# Mutations at the interface of a minibinder and a DUF5071 protein

The target was a DUF5071 domain-containing protein from Alphaproteobacteria.

Target sequence: MTQEAVSRLCRIVPVLSDQLGPAQLDAAVRLLDALVHPLSSDDIRALMRLLPREGDLAHGLNWTILHAIEASPDWPLWDTLEDRESERVRIFLVRLANDGCHPPWERGEG

Starting binder sequence: PTIEEKLEEEKKENPEQKKLFEKALKHLREGEDPLDDLKDIQEDLFFINNYDAAYRVRNIDIEIVQQQQ

In silico complex, binder last:
């Protein structure tokens, strides 16, 4: 189940980008600051879909989302981290590796 | 407080990022766009886990954008 703040955010913007108008940006900030923690796996997946693939931090809202996701006890969701062409995925993977956490496909079963 | 005053305060509170804040302040004072500098500052603060400072700089970034309309 996805919490109300996440559902509302997804309705306001298809992606959190630098192109948001001022009212959209203000609403997005308020909704992200109102998130109920910890995020569920459904919350994480919905928020991951709002992240641009590269270069665009949405004035820092990207960092707000990354921090909120990383604080969840359900994190990491390895199936969300398979596309290394995504800059956001690479950032998550670097931060997980710094904490000694590696994806199952890199740990090798044989 | 003004954008400039907020950035000066963050520079004082975050000495490890002093040079980055000085670049942002220089651009702001010269009428140039400081947003790329603020992006670099937020990334630096995030990667050292200074989330409180990163969020304050995020809010400054957003305030600048909203003043530009």
């Amino acid at each position: 189940m996805t919490q109300e703040a996440v559902s509302r955010l997804c309705r306001i913007v298809p992606v959190l980008s630098d192109q948001l108008g001022p009212a959209q940006l203000d609403a997005a900030v308020r909704l992200l600051d109102a998130l109920v923690h910890p995020l569920s796996s459904d919350d994480i997946r919905a928020l991951m879909r709002l992240l641009p693939r590269e270069g665009d931090l949405a004035h820092g809202l990207n960092w707000t989302i990354l921090h909120a996701i990383e604080a969840s006890p359900d994190w990491p969701l390895w199936d969300t981290l398979e596309d290394r062409e995504s800059e956001r995925v690479r950032i998550f993977l670097v931060r997980l590796a710094n904490d000694g956490c590696h994806p199952p496909w890199e740990r090798g079963e044989g | 407080p003004t954008i400039e005053e907020k950035l000066e305060e963050e520079k004082k509170e975050n000495p490890e990022q002093k040079k980055l804040f000085e670049k942002a302040l220089k651009h702001l004072r010269e009428g140039e766009d400081p947003l790329d500098d603020l992006k670099d500052i937020q990334e630096d603060l995030f990667f050292i886990n200074n989330y409180d400072a990163a969020y304050r700089v995020r809010n400054i970034d957003i305030e600048i954008v909203q003043q530009q309309q």

All structures and mutational effects described here came from computation, and none was measured in an experiment.

## 1. L35T

The L35T variant scored below the starting sequence. In helix 3 of the binder, L35 had only grazed the target's H59, and threonine made no lasting contact with the target. Elsewhere, binder V65 lost its packing against target L25. These small differences did not clearly explain the result, although threonine, which is branched close to the backbone, may have suited the helix less well. The starting sequence remained the parent.

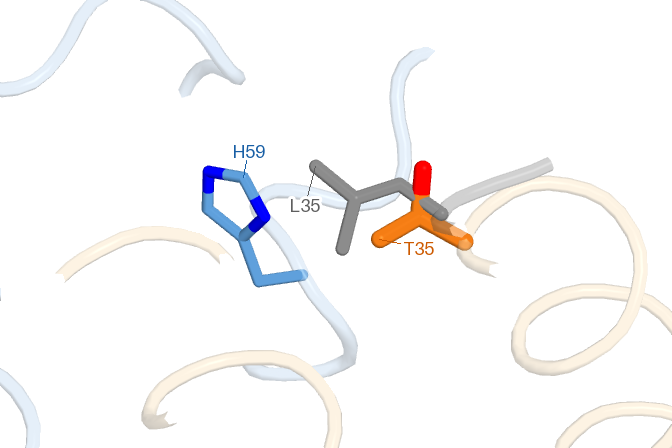
L35T beside target H59, with the old side chain in gray, the new one in orange and the target residue in blue. Only one of the repeated predictions is pictured each time, with dashes for its possible hydrogen bonds; the text goes by what most predictions agree on, which may be fewer bonds.

## 2. F47N

Predicted affinity fell with F47N, also in helix 3. The phenylalanine had rested against target W63 and R95, whereas asparagine found no steady partner. The hydrogen bond from binder Q42 to the backbone of target H59 disappeared too. A short, polar amide was probably a poor substitute for a broad nonpolar ring against tryptophan and the long side chain of arginine. F47 was kept.

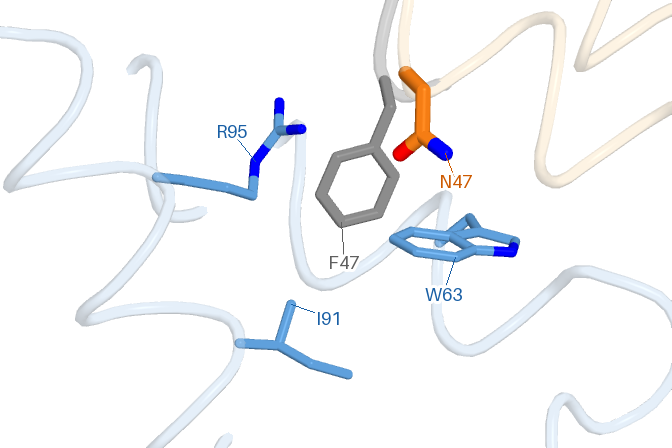
F47N with target residues W63, I91 and R95.

## 3. Y51L

The modelled interface deteriorated with Y51L in helix 4. Tyrosine had both packed against target H67 and formed a hydrogen bond with target R95. Leucine preserved the packing but had no polar group for the bond, a likely source of the decline. Binder Q42 also lost its bond to the target's H59 backbone, and binder E43 its contact with target W63. The mutation was discarded.

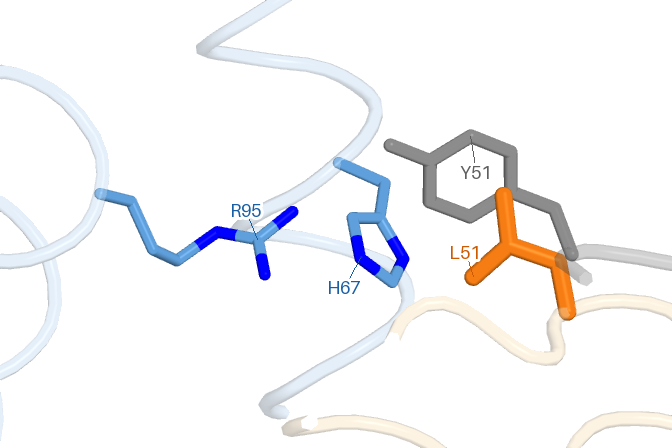
Y51L alongside target H67 and R95.

## 4. I62D

The I62D variant was expected to be a much weaker binder than the parent sequence. I62, in helix 4, had lain against target L25, pairing two aliphatic side chains. With aspartate there, the binder could not be placed reliably on the target, so no new contacts could be assigned. The cost of stripping water from a carboxylate beside a hydrophobic surface offered a plausible explanation. Isoleucine stayed.

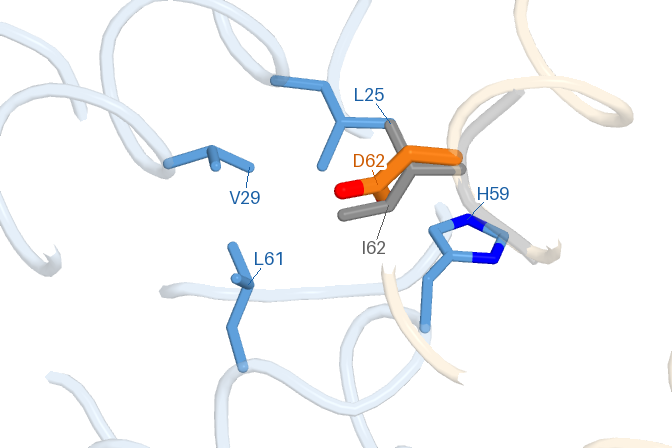
I62D, laid onto the parent's pose, with target L25, V29, H59 and L61.

## 5. F46A

F46A lowered the predicted affinity. From helix 3, the phenylalanine had reached target W63, L66, H67 and R95. Alanine still touched W63, and its backbone formed a hydrogen bond with R95, but the rest of that packing was gone. Binder R58 also lost contact with target L61. A methyl group apparently left too much of the ring's site unfilled, and the parent sequence was retained.

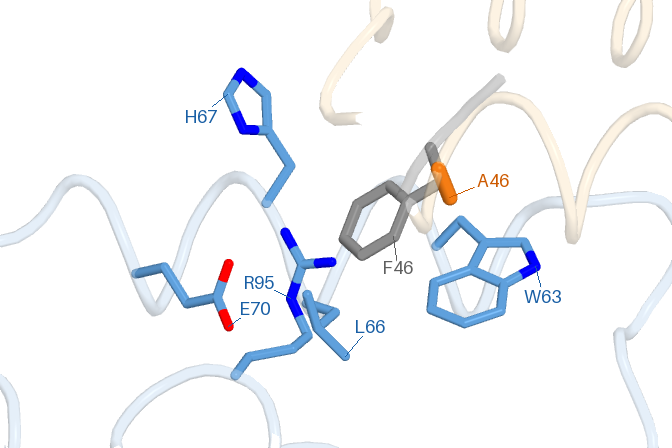
F46A among target W63, L66, H67, E70 and R95.

## 6. D61H

With D61H in helix 4, the modelled interface improved. Aspartate had packed against target H59 and formed a hydrogen bond with it, and histidine did the same, while binder V65 lost its contact with target L25. The contacts alone therefore did not account for the gain. An imidazole ring may have offered H59 a broader surface while preserving the polar interaction. This variant became the parent sequence.

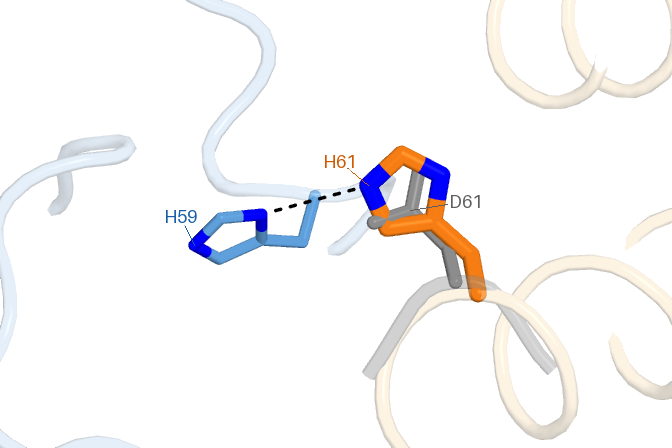
D61H next to target H59.

## 7. E43Y

Adding E43Y gave a variant that scored far above the parent sequence. In helix 3, both glutamate and tyrosine lay against target W63, but an aromatic ring probably complemented the indole much better than a flexible, charged chain. The backbone of binder F46 also gained a hydrogen bond to target R95, suggesting a small adjustment in how the helix sat. E43Y was carried forward together with D61H.

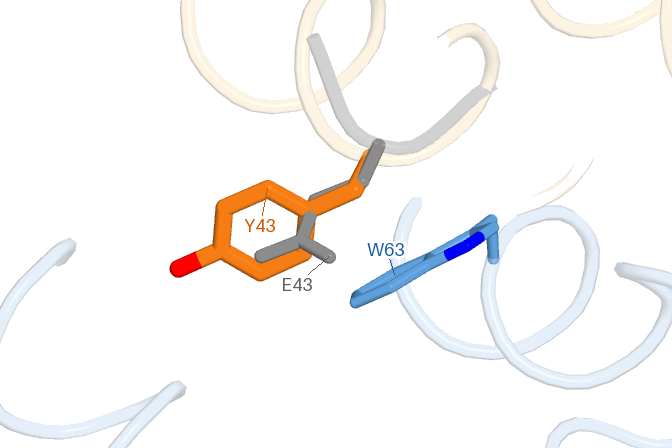
E43Y beside target W63.

## 8. R58H

Predicted affinity fell sharply with R58H. From helix 4, arginine had formed a salt bridge with target D33 and a hydrogen bond with target T64, while packing along the target's G60 and L61. The histidine variant yielded no dependable model of the complex. Shorter and mostly uncharged, histidine presumably could not supply the same combination of reach and positive charge. R58 was retained.

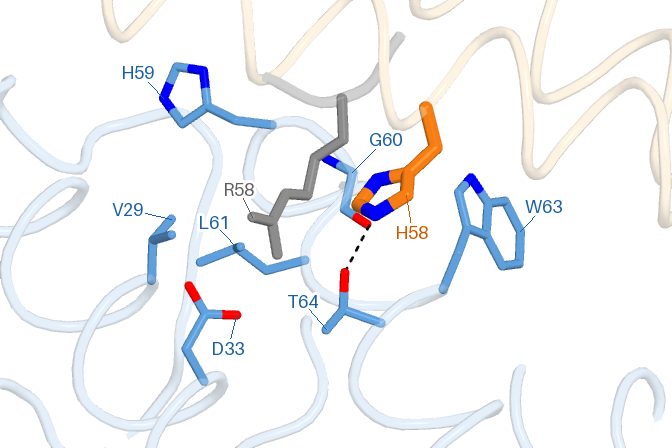
R58H with nearby target residues, including D33, G60, L61 and T64.

## 9. F46V

The F46V variant scored below the parent sequence and was set aside. Valine kept the contact with target W63 but gave up those with L66, H67 and R95, including the backbone hydrogen bond to R95. The neighboring binder residue F47 also parted from R95. Hydrophobic character alone seemed insufficient here, since the compact valine did not span the surface that phenylalanine had covered.

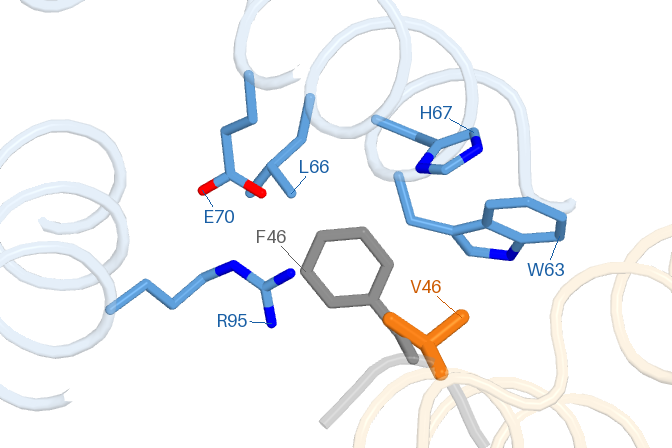
F46V with target W63, L66, H67, E70 and R95.

## 10. R58V

The modelled interface deteriorated greatly with R58V. Valine touched only target G60, forfeiting the salt bridge to D33, the hydrogen bond to T64 and the packing against L61. Binder H61 also lost its hydrogen bond to target H59, and a new contact between binder Q42 and target W63 did not compensate. Together with R58H, this pointed to a need for a long, cationic side chain, and the arginine stayed.

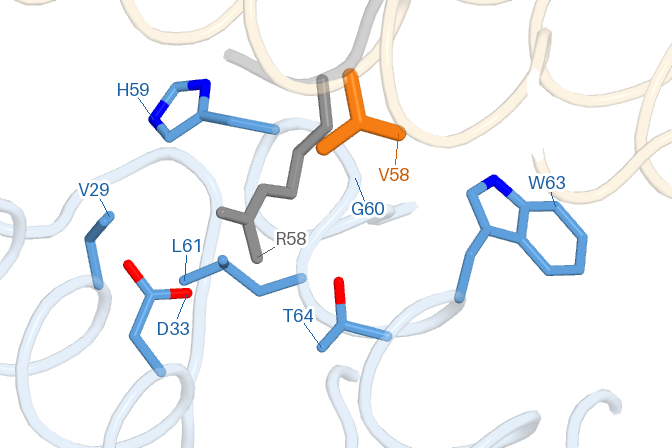
R58V among target residues that include D33, H59, G60, L61 and T64.

## 11. F46D

F46D was expected to give a far weaker binder. Aspartate contacted target W63 and H67 and even formed a hydrogen bond with H67, but it did not engage L66 or R95. Binder F47 lost its packing against R95 as well. The nearby arginine thus provided no salt bridge, and the new hydrogen bond probably could not repay both the lost packing and the cost of placing a charge in a partly nonpolar site. The parent sequence was unchanged.

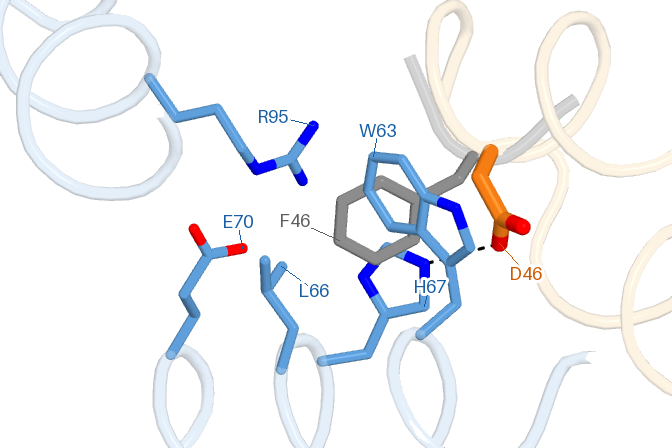
F46D surrounded by target W63, L66, H67, E70 and R95.

## 12. H61S

The H61S variant scored far below the parent sequence. Histidine had offered target H59 both packing and a hydrogen bond, whereas serine scarcely reached it. Binder I62 also lost contact with H59. Although serine can form hydrogen bonds, it was apparently too short to make the one available to both aspartate and histidine at this position. H61 was kept.

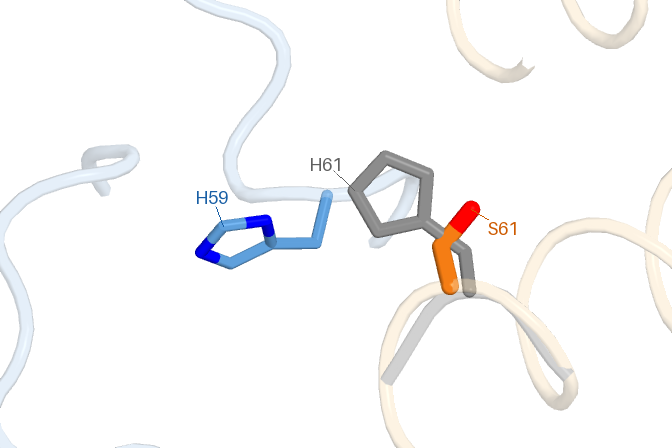
H61S alongside target H59.

## 13. F47Y

Predicted affinity dropped steeply with F47Y. In the parent sequence, F47 packed against target W63, I91 and R95, yet tyrosine held none of these contacts consistently. The two side chains differ only by a hydroxyl group, which may have lacked room or a hydrogen-bonding partner and so displaced the ring. Aromatic character alone did not appear to satisfy this position, and the mutation was not adopted.

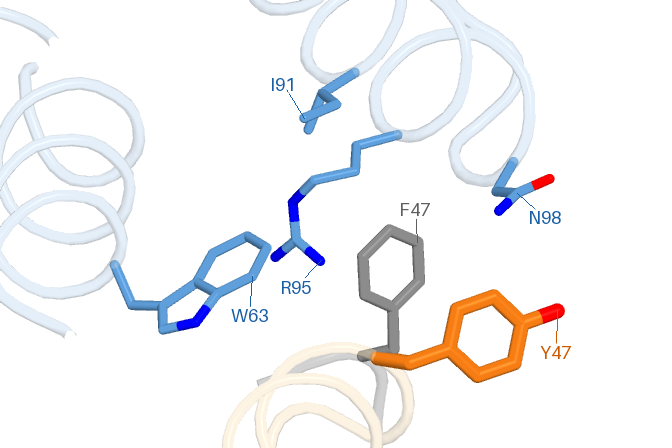
F47Y with target W63, I91, R95 and N98.

## 14. F46M

With F46M, the modelled interface deteriorated. Methionine maintained the packing against target W63 and the backbone hydrogen bond to R95, but not the side-chain contacts with L66, H67 and R95. Binder Y43 gained a contact with target L57, while binder F47 lost its contact with R95. Despite its substantial nonpolar bulk, the flexible chain seemed unable to fill the site as a flat ring had. F46 remained.

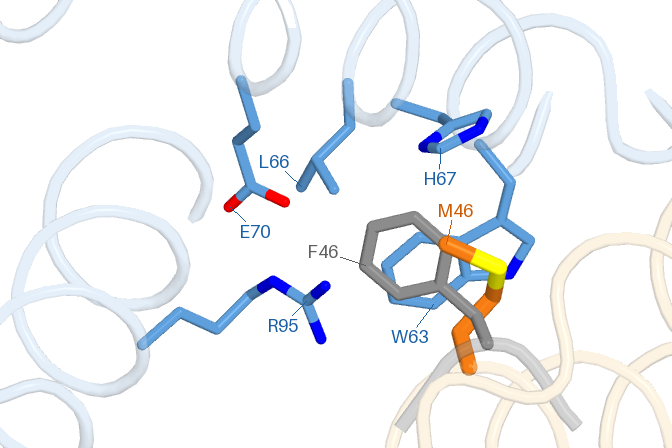
F46M beside target W63, L66, H67, E70 and R95.

## 15. A54V

Predicted affinity rose with A54V in helix 4. Alanine had made no persistent contact with the target, whereas valine reached W63, and binder Q42 also came to rest against that tryptophan. The added methyl groups probably filled spare room beside the indole, complementing the packing already supplied by helix 3. A54V joined D61H and E43Y in the parent sequence.

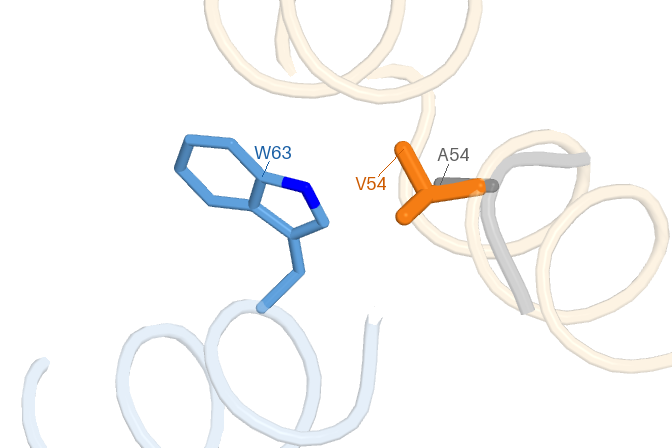
A54V next to target W63.

## 16. F46W

The F46W variant was expected to be a weaker binder than the new parent. Tryptophan kept the packing against target W63, L66 and R95 and added I91, but lost H67 and the backbone hydrogen bond to R95. Meanwhile, binder F47 lost its own contacts with I91 and R95. The larger ring therefore appeared to gain ground at its neighbor's expense, and phenylalanine was retained.

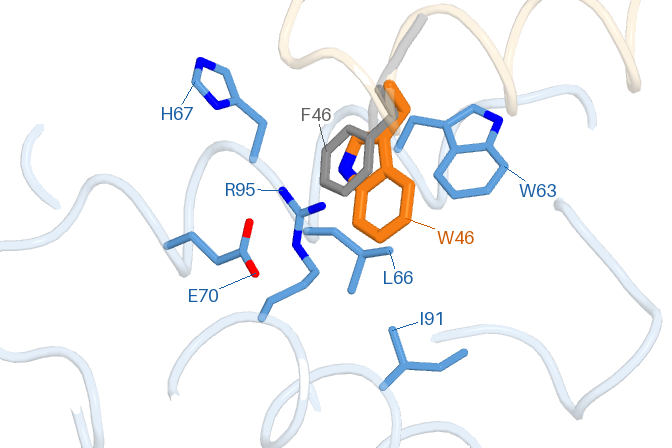
F46W among target W63, L66, H67, E70, I91 and R95.

## 17. Y43W

Y43W left the predicted affinity essentially unchanged. Tyrosine had packed against target W63, and tryptophan extended this to L57 and I91. The wider reach brought no evident benefit, perhaps because either ring already provided what mattered most, an aromatic surface against W63. The parent sequence kept Y43.

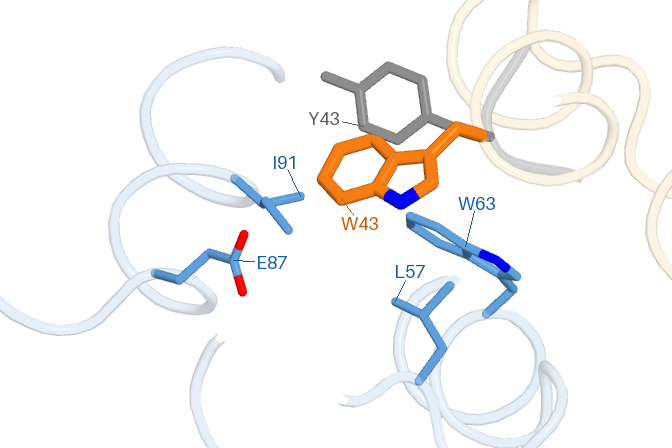
Y43W with target L57, W63, E87 and I91.

## The final design and what the predictions favored

The best design carried E43Y, A54V and D61H. It scored far above the starting sequence, and its interface was modelled with confidence.

Final binder sequence: PTIEEKLEEEKKENPEQKKLFEKALKHLREGEDPLDDLKDIQYDLFFINNYDAVYRVRNIHIEIVQQQQ

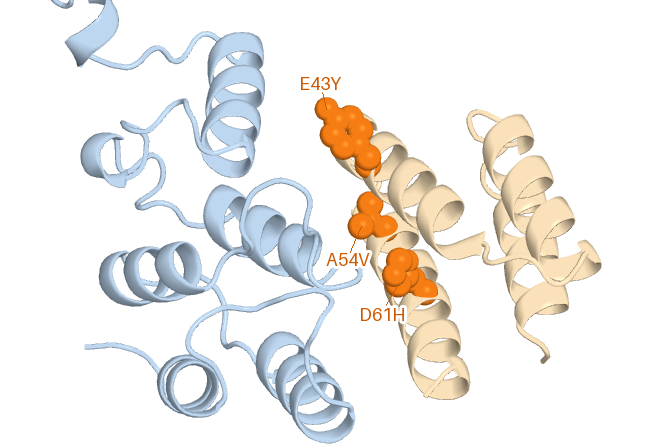
The final complex, with the target in pale blue, the binder in pale orange and the side chains from E43Y, A54V and D61H as orange spheres.

The predictions favored a binder that surrounded the target's W63 with aromatic and nonpolar side chains from helices 3 and 4. Binder position 43 did about equally well with tyrosine or tryptophan, and valine at position 54 supplied reach that alanine lacked. Positions 46 and 47 both favored phenylalanine, the first spanning target W63, L66, H67 and R95, and the second meeting I91 and R95. Smaller, more flexible or larger replacements at 46 all scored lower, as did asparagine at 47. Aspartate at 46 and tyrosine at 47 were especially costly.

Along the rest of helix 4, the models favored tyrosine at 51, to pack against target H67 and bond to R95, and arginine at 58, to reach target D33 and T64. Histidine was the best residue tried at 61 for engaging target H59, and the nonpolar isoleucine at 62 suited the patch formed by target L25, V29 and L61. The predictions argued strongly against a shorter, uncharged residue at 58, serine at 61 or a carboxylate at 62. They also favored leucine over threonine at position 35 in helix 3, even though it made little contact with the target.